The target is General stress protein 18.

Target sequence: MASKRILMLVGDFVEDYEAMVPLQILQMVGHQVDTASPDKEAGSHVVTAIHDFEGQQTYSEKRGHNFAITVSFDEVTPDNYDGLVIPGGRSPEFLQLNERVLDIVRHFADGAKPMAVTCHGPYLLTAAGVVSGKRCQAYPSLRPELERAGAIWDPPSTGLDSVCVDGNLVTAPAWPANPAWMREFLRILEQ

Starting minibinder: KSTDEIIDIVYLAYYEYYRIYWNDEEIDLEDLFERFWAYYNEDGESDEEEYRRLRRMFYKLFQ

The predicted pose of the binder on its target:
Amino acid sequence: MASKRILMLVGDFVEDYEAMVPLQILQMVGHQVDTASPDKEAGSHVVTAIHDFEGQQTYSEKRGHNFAITVSFDEVTPDNYDGLVIPGGRSPEFLQLNERVLDIVRHFADGAKPMAVTCHGPYLLTAAGVVSGKRCQAYPSLRPELERAGAIWDPPSTGLDSVCVDGNLVTAPAWPANPAWMREFLRILEQ
Amino acid sequence: KSTDEIIDIVYLAYYEYYRIYWNDEEIDLEDLFERFWAYYNEDGESDEEEYRRLRRMFYKLFQ
Repeated sequence: MASKRILMLVGDFVEDYEAMVPLQILQMVGHQVDTASPDKEAGSHVVTAIHDFEGQQTYSEKRGHNFAITVSFDEVTPDNYDGLVIPGGRSPEFLQLNERVLDIVRHFADGAKPMAVTCHGPYLLTAAGVVSGKRCQAYPSLRPELERAGAIWDPPSTGLDSVCVDGNLVTAPAWPANPAWMREFLRILEQ
Repeated sequence: KSTDEIIDIVYLAYYEYYRIYWNDEEIDLEDLFERFWAYYNEDGESDEEEYRRLRRMFYKLFQ
């Protein structure tokens, strides 16, 4: 199996499971993962957050831990990557405001390159303007934003453990879907 | 290990640590890794070289 190069875009308070689990899986199966964040250099960190669903109307949030940044943001060359991973949490609320981030997203979308996007990560897709006509899942609170941007909402399972595949775009609602999300991303990435 | 096995092992190890055993104290990385390793080597077929390789990979992810 040929090793692939994967870019993961993160910011502070990225969802811990949605960053750490795919990073470890992708590396263990033999791929390279570079992590990048606006205004960060290789060797720096973002901080994660742990989000949990405890039966209330939405999730709770606790500070997680440091998450390594492996490539300086200014050195990211999208042509060198085979796939893109966008975890959720609070990270997308800052990432969506950065035009360079949105240009990276457009590169992958325009090239029909594998993209794995979960939870609140699809805010980057709506901000980049790349979801019109696409079937998508996301954390349920994103449905109005996605539909306004022209996406076709694919309702997540009650347990938030489902996944949506439309071409090279793999979307999921939250960390309970990490297994299904990574299975479909890897299948597309390795074809 | 197959890709499906790796996916399930990694997800399960993190789930057990954060949902079953962790109680808002500092994250114990040694305990987290050892729980992961117990699932990964449940069949007893991985050697000490694989243990060291996965441990180095794991500690690079957590800083």

Every structure and outcome below is computed rather than measured, so each statement about binding is a prediction.

The first design makes the substitution Trp22Glu in a binder loop, where the tryptophan rests against the target's Ile50. Trp22Glu is likely a large setback. The glutamate only grazes the target's Lys62, and the binder's Asp24 loses its salt bridge to that lysine. A charged side chain is probably a poor substitute for a broad ring covering isoleucine.

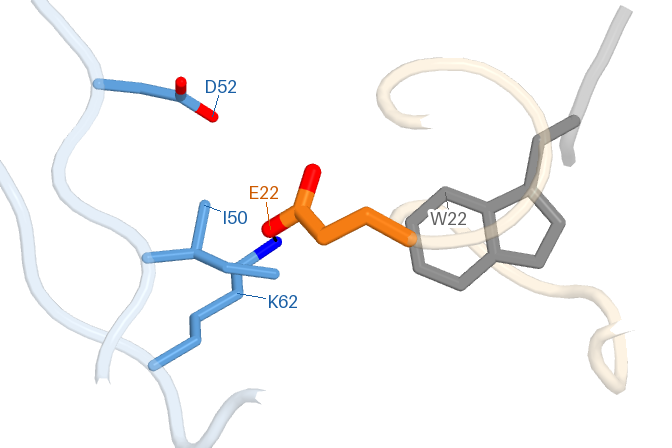
Trp22Glu near the target's Ile50, Asp52 and Lys62, with the old binder laid onto the new pose, the old side chain gray, the new one orange and target residues blue. Throughout, dashed lines are the polar contacts of just the one model drawn; the description keeps to bonds found in a majority of the models.

The next design pairs Trp22Glu with Leu54Phe in helix 3, where the leucine touches the target's Met28. Once both are introduced, the binder is predicted to become weaker than the incumbent, still the starting design. Glu22 makes a backbone hydrogen bond with the target's Lys62, and Phe54 keeps the Met28 contact. The loss is smaller than with Trp22Glu alone, suggesting that phenylalanine helps.

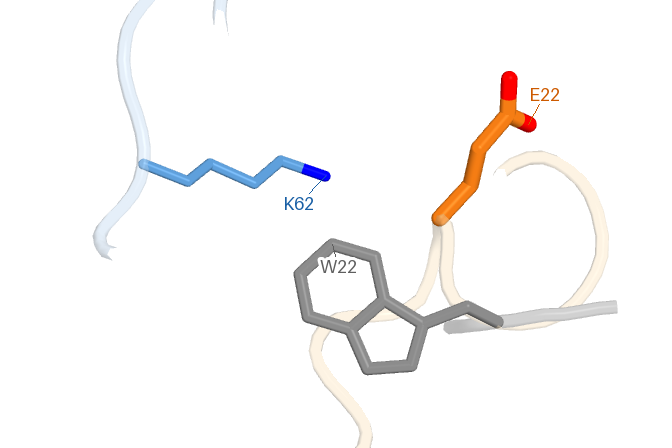
Trp22Glu beside the target's Lys62, with the old binder laid onto the new pose.

Trp22Glu now comes with Tyr14Asn in helix 1, whose tyrosine lies against the target's Met20 and Val21 and hydrogen-bonds to its Gln24. Carrying both, the binder is expected to attach much less firmly. Asn14 keeps the Gln24 bond but leaves Met20. Glu22 forms a salt bridge with the target's Lys62 but sits near the like charge of Asp52. Lost nonpolar contact at both positions may outweigh the polar interactions.

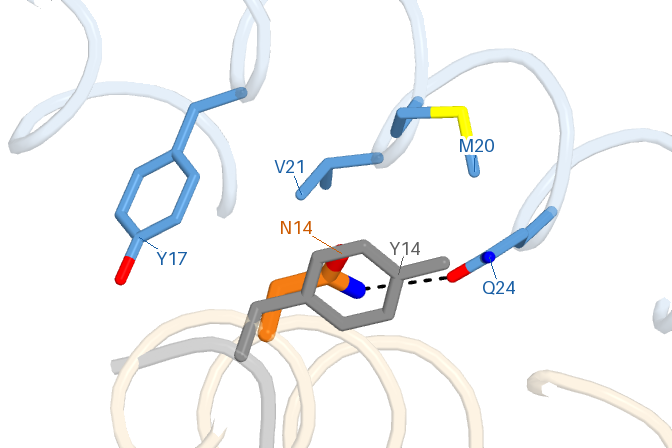
Tyr14Asn among the target's Tyr17, Met20, Val21 and Gln24.

Tyr14Ala changes the same tyrosine, alongside Asp4Glu, which lengthens a side chain salt-bridged to the target's Arg183. The pair is likely a major setback. The model finds no reliable placement for the binder. Losing the ring is a plausible cause, though the two effects cannot be separated.

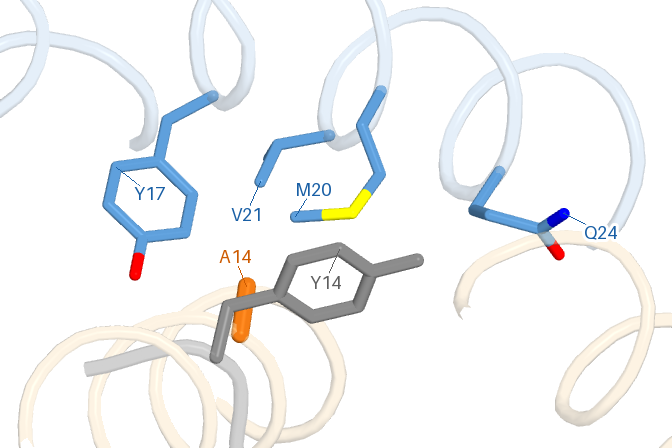
Tyr14Ala with the target's Tyr17, Met20, Val21 and Gln24.

Tyr18Gly replaces a helix 1 residue that sits against the target's Tyr17 and Ile50. With it, the binder is predicted to become far weaker, and its position on the target is uncertain. Glycine offers no side chain to cover those residues and may also loosen the helix.

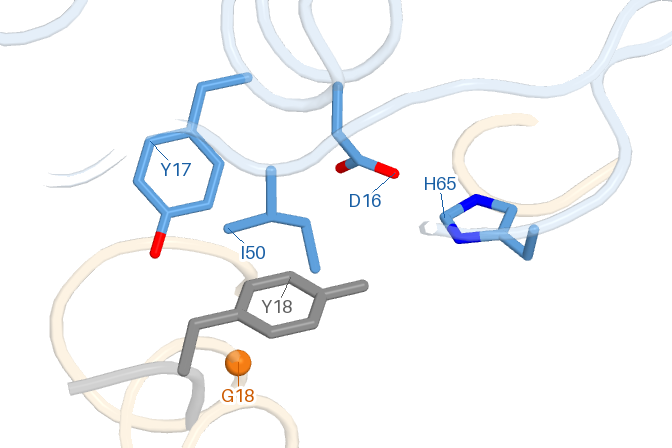
Tyr18Gly, laid onto the earlier design's pose, near the target's Asp16, Tyr17, Ile50 and His65.

Ile6Lys alters a helix 1 contact with the target's Met28 and Val29. Carrying it, the binder is expected to attach less firmly. The lysine merely brushes Met28, and the binder's Phe36 loses that methionine too. Despite new contacts elsewhere, this greasy patch seems to prefer a branched hydrocarbon to a flexible, charged chain.

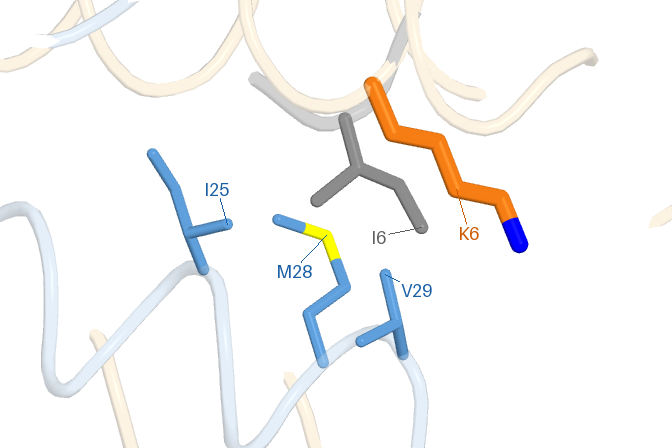
Ile6Lys beside the target's Ile25, Met28 and Val29.

Asp8Gly changes another helix 1 residue that forms a salt bridge with the target's Arg183. It is likely a large setback. Gly8 makes no lasting contact, the binder's Tyr14 loses its hydrogen bond to Gln24, and its Phe36 and Tyr40 leave Met28. The missing charge and a more flexible helix could both contribute.

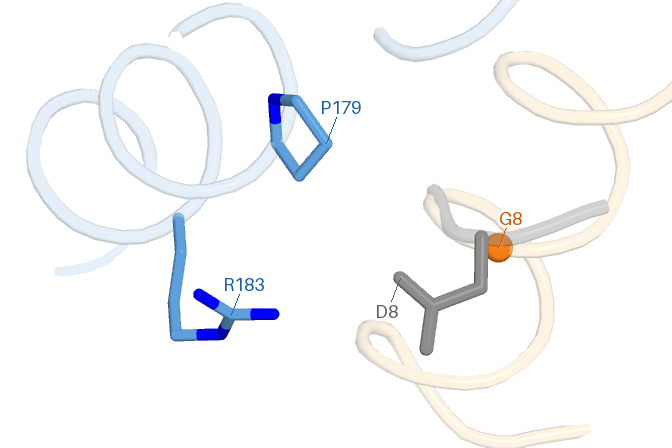
Asp8Gly near the target's Pro179 and Arg183.

Phe62Leu sits near the end of helix 3, where the phenylalanine touches the target's Met20. Once it is introduced, the binder is predicted to become tighter. Leu62 keeps that contact, while the binder's Phe58 joins it on Met20 and its Leu29 reaches the target's His65. The smaller side chain may let its neighbors settle closer. This design becomes the incumbent, and Phe62Leu is carried forward.

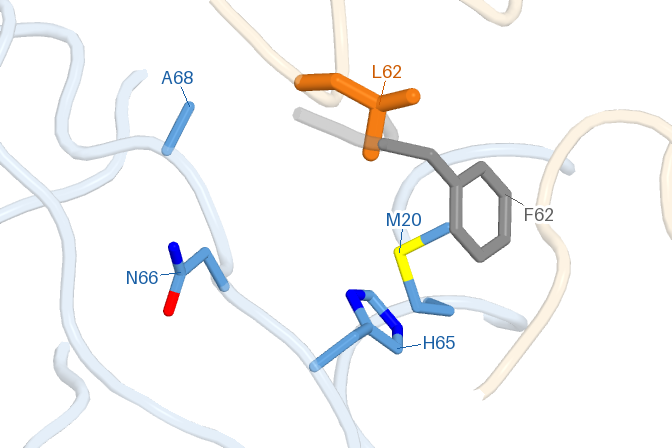
Phe62Leu with the target's Met20, His65, Asn66 and Ala68.

Ile7Val and Phe36Met are tried together. Ile7 nestles among the target's Ile25, Pro179 and Arg183, while Phe36, in helix 2, leans on its Met28. Carrying both, the binder is expected to attach far less firmly than the incumbent, and no dependable pose emerges. Valine may underfill its site, or methionine may lack the support of a rigid ring; neither is tested alone.

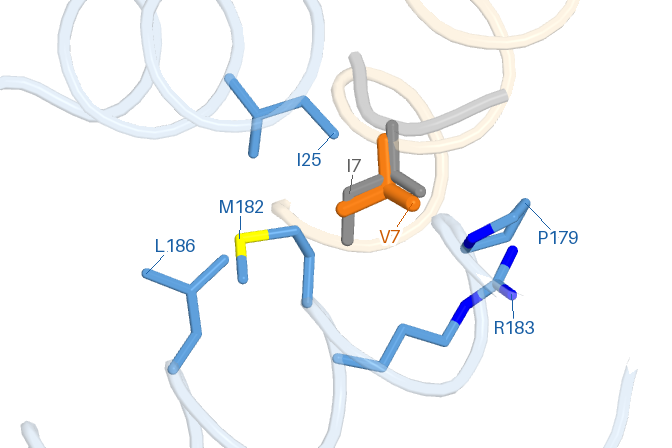
Ile7Val among the target's Ile25, Pro179, Met182, Arg183 and Leu186.

Tyr14Asn returns by itself, replacing the ring that meets the target's Met20, Val21 and Gln24. It is likely a severe setback, and the model cannot place the binder with confidence. Every design that shrinks Tyr14 fares badly, which suggests that hydrogen-bonding ability without bulk is not enough here.

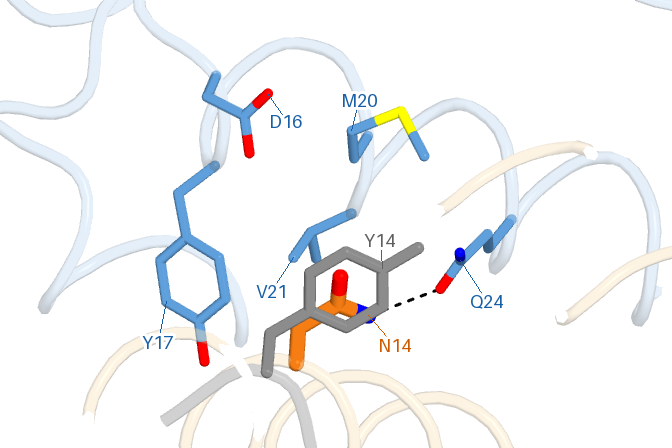
Tyr14Asn near the target's Asp16, Tyr17, Met20, Val21 and Gln24.

Leu54Phe is next combined with Leu61Gln, also in helix 3. In the incumbent, Leu54 touches the target's Met28, and Leu61 its Leu23 and Gln27. Once both are introduced, the binder is predicted to become tighter. Phe54 stays on Met28, while Gln61 lies along the target's Met20, Leu23, Phe67 and Ala68 and hydrogen-bonds to the Ala68 backbone. Aromatic rings suit methionine, and glutamine can pack with its stem while bonding with its tip, so either could contribute. Both substitutions join Phe62Leu in the new incumbent.

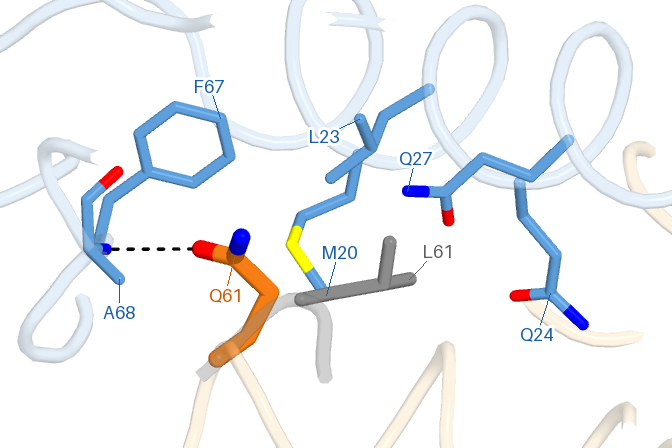
Leu61Gln among the target's Met20, Leu23, Gln24, Gln27, Phe67 and Ala68.

Tyr11Trp and Tyr18His exchange two rings on helix 1. Tyr11 fits against the target's Trp175, Pro176, Asn178 and Pro179. Tyr18 touches the target's Tyr17 and Ile50 and, in this incumbent, hydrogen-bonds to its Asp16. Carrying both, the binder is expected to attach much less firmly, and its pose is unresolved. Tryptophan may be too wide, or histidine too short and polar.

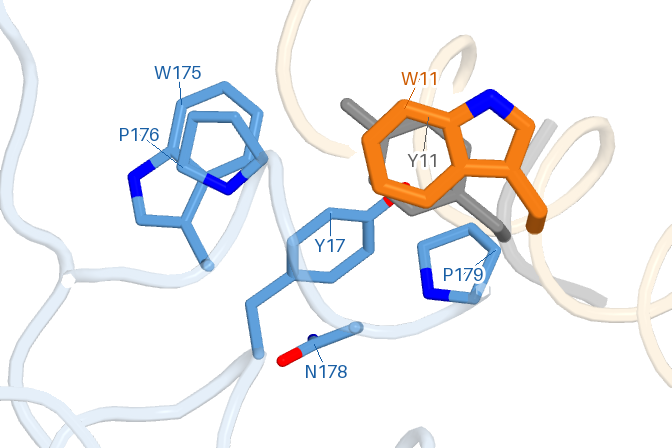
Tyr11Trp with the target's Tyr17, Trp175, Pro176, Asn178 and Pro179.

Tyr21Trp enlarges a helix 1 residue that has no stable contact with the target. It is likely a setback. The tryptophan makes no stable contact either, so the interface offers no explanation.

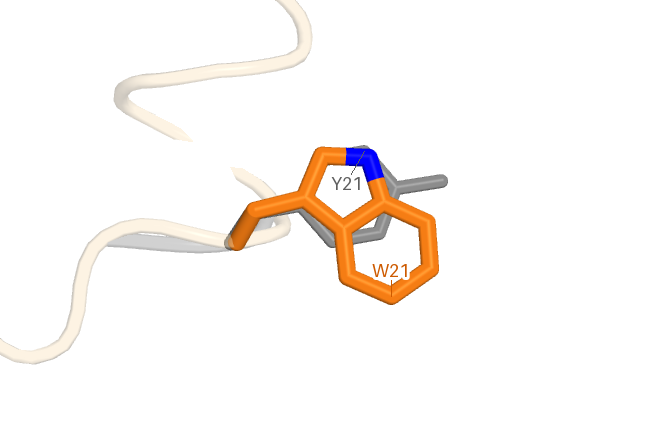
Tyr21Trp, with no target residue close enough to be drawn.

Thr3Ile changes the start of helix 1, where threonine touches the target's Val29. With it, the binder is predicted to become much weaker. Ile3 only skims the target's Met1, Val29, Leu186 and Glu190, and the binder's Phe58 loses Met20. Threonine can cap the start of a helix with its hydroxyl, a role that isoleucine could not fill.

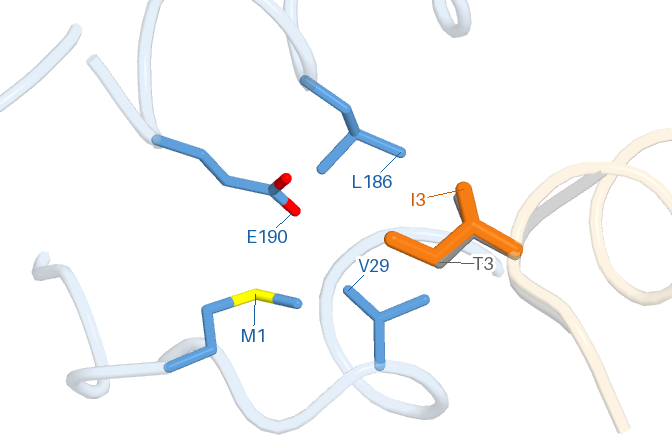
Thr3Ile near the target's Met1, Val29, Leu186 and Glu190.

Tyr11Trp is then tried alone, at the site formed by the target's Trp175, Pro176, Asn178 and Pro179. Carrying it, the binder is expected to attach far less firmly. Trp11 keeps those partners and adds Val21, but the salt bridge from the binder's Arg19 to the target's Asp52 disappears. The larger ring may shift the helix, so extra local contact need not mean a better overall fit.

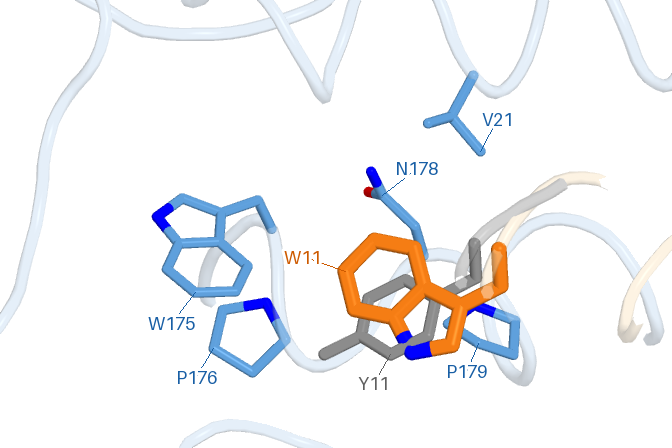
Tyr11Trp among the target's Val21, Trp175, Pro176, Asn178 and Pro179.

Tyr15Leu, one helical turn along, replaces a ring resting on the target's Trp175. It is likely a large setback. Leucine still touches Trp175, but the binder's Tyr11 slips from the target's Pro176 and its Tyr18 packs less against Asp16. A flat ring may seat the helix on tryptophan better than a branched chain does.

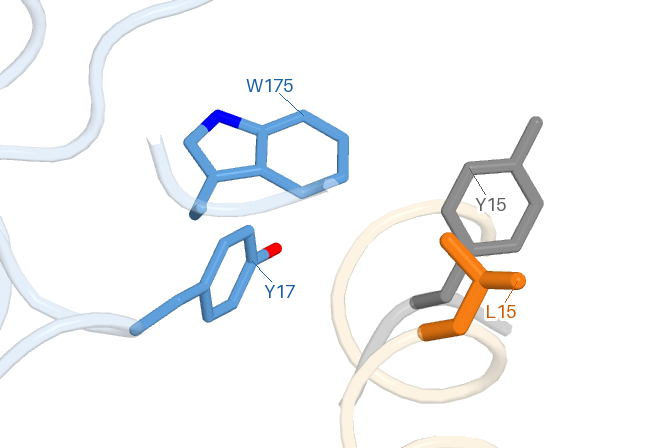
Tyr15Leu beside the target's Tyr17 and Trp175.

The best design overall carries Leu54Phe, Leu61Gln and Phe62Leu, all in helix 3. It has a confidently modeled interface and is predicted to bind far better than the starting design.

Final sequence: KSTDEIIDIVYLAYYEYYRIYWNDEEIDLEDLFERFWAYYNEDGESDEEEYRRFRRMFYKQLQ

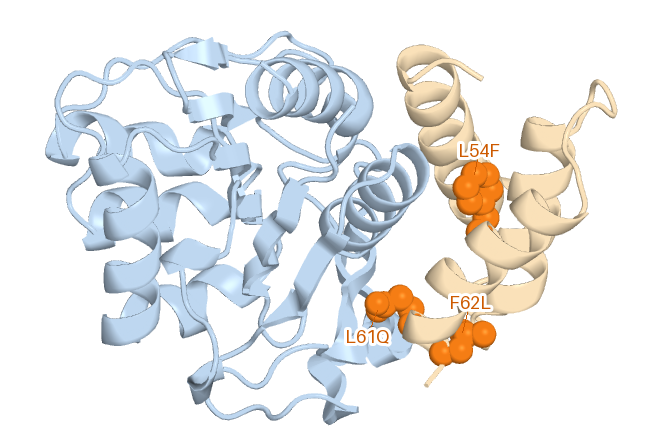
The final complex, with the target pale blue, the binder pale orange and the side chains that differ from the start as orange spheres.

Against this target, the predictions favor a first helix that presents a row of tyrosines: Tyr11 and Tyr15 at the target's Trp175, Tyr14 across its Met20, Val21 and Gln24, and Tyr18 against its Asp16, Tyr17 and Ile50. They also favor keeping the binder's Trp22 over Ile50, Ile6 on the Met28 and Val29 patch, Thr3 at the helix start and an acidic Asp8 facing Arg183. Ile7 and Phe36 appear worth keeping, though they are only changed together.

The predicted gains come from helix 3, with leucine at position 62 and the combination of Phe54 on the target's Met28 and Gln61 bonded to its Ala68 backbone. The predictions argue against charges on the nonpolar patches, glycine in helix 1, smaller side chains in place of the interface tyrosines, and tryptophan at position 11 or 21.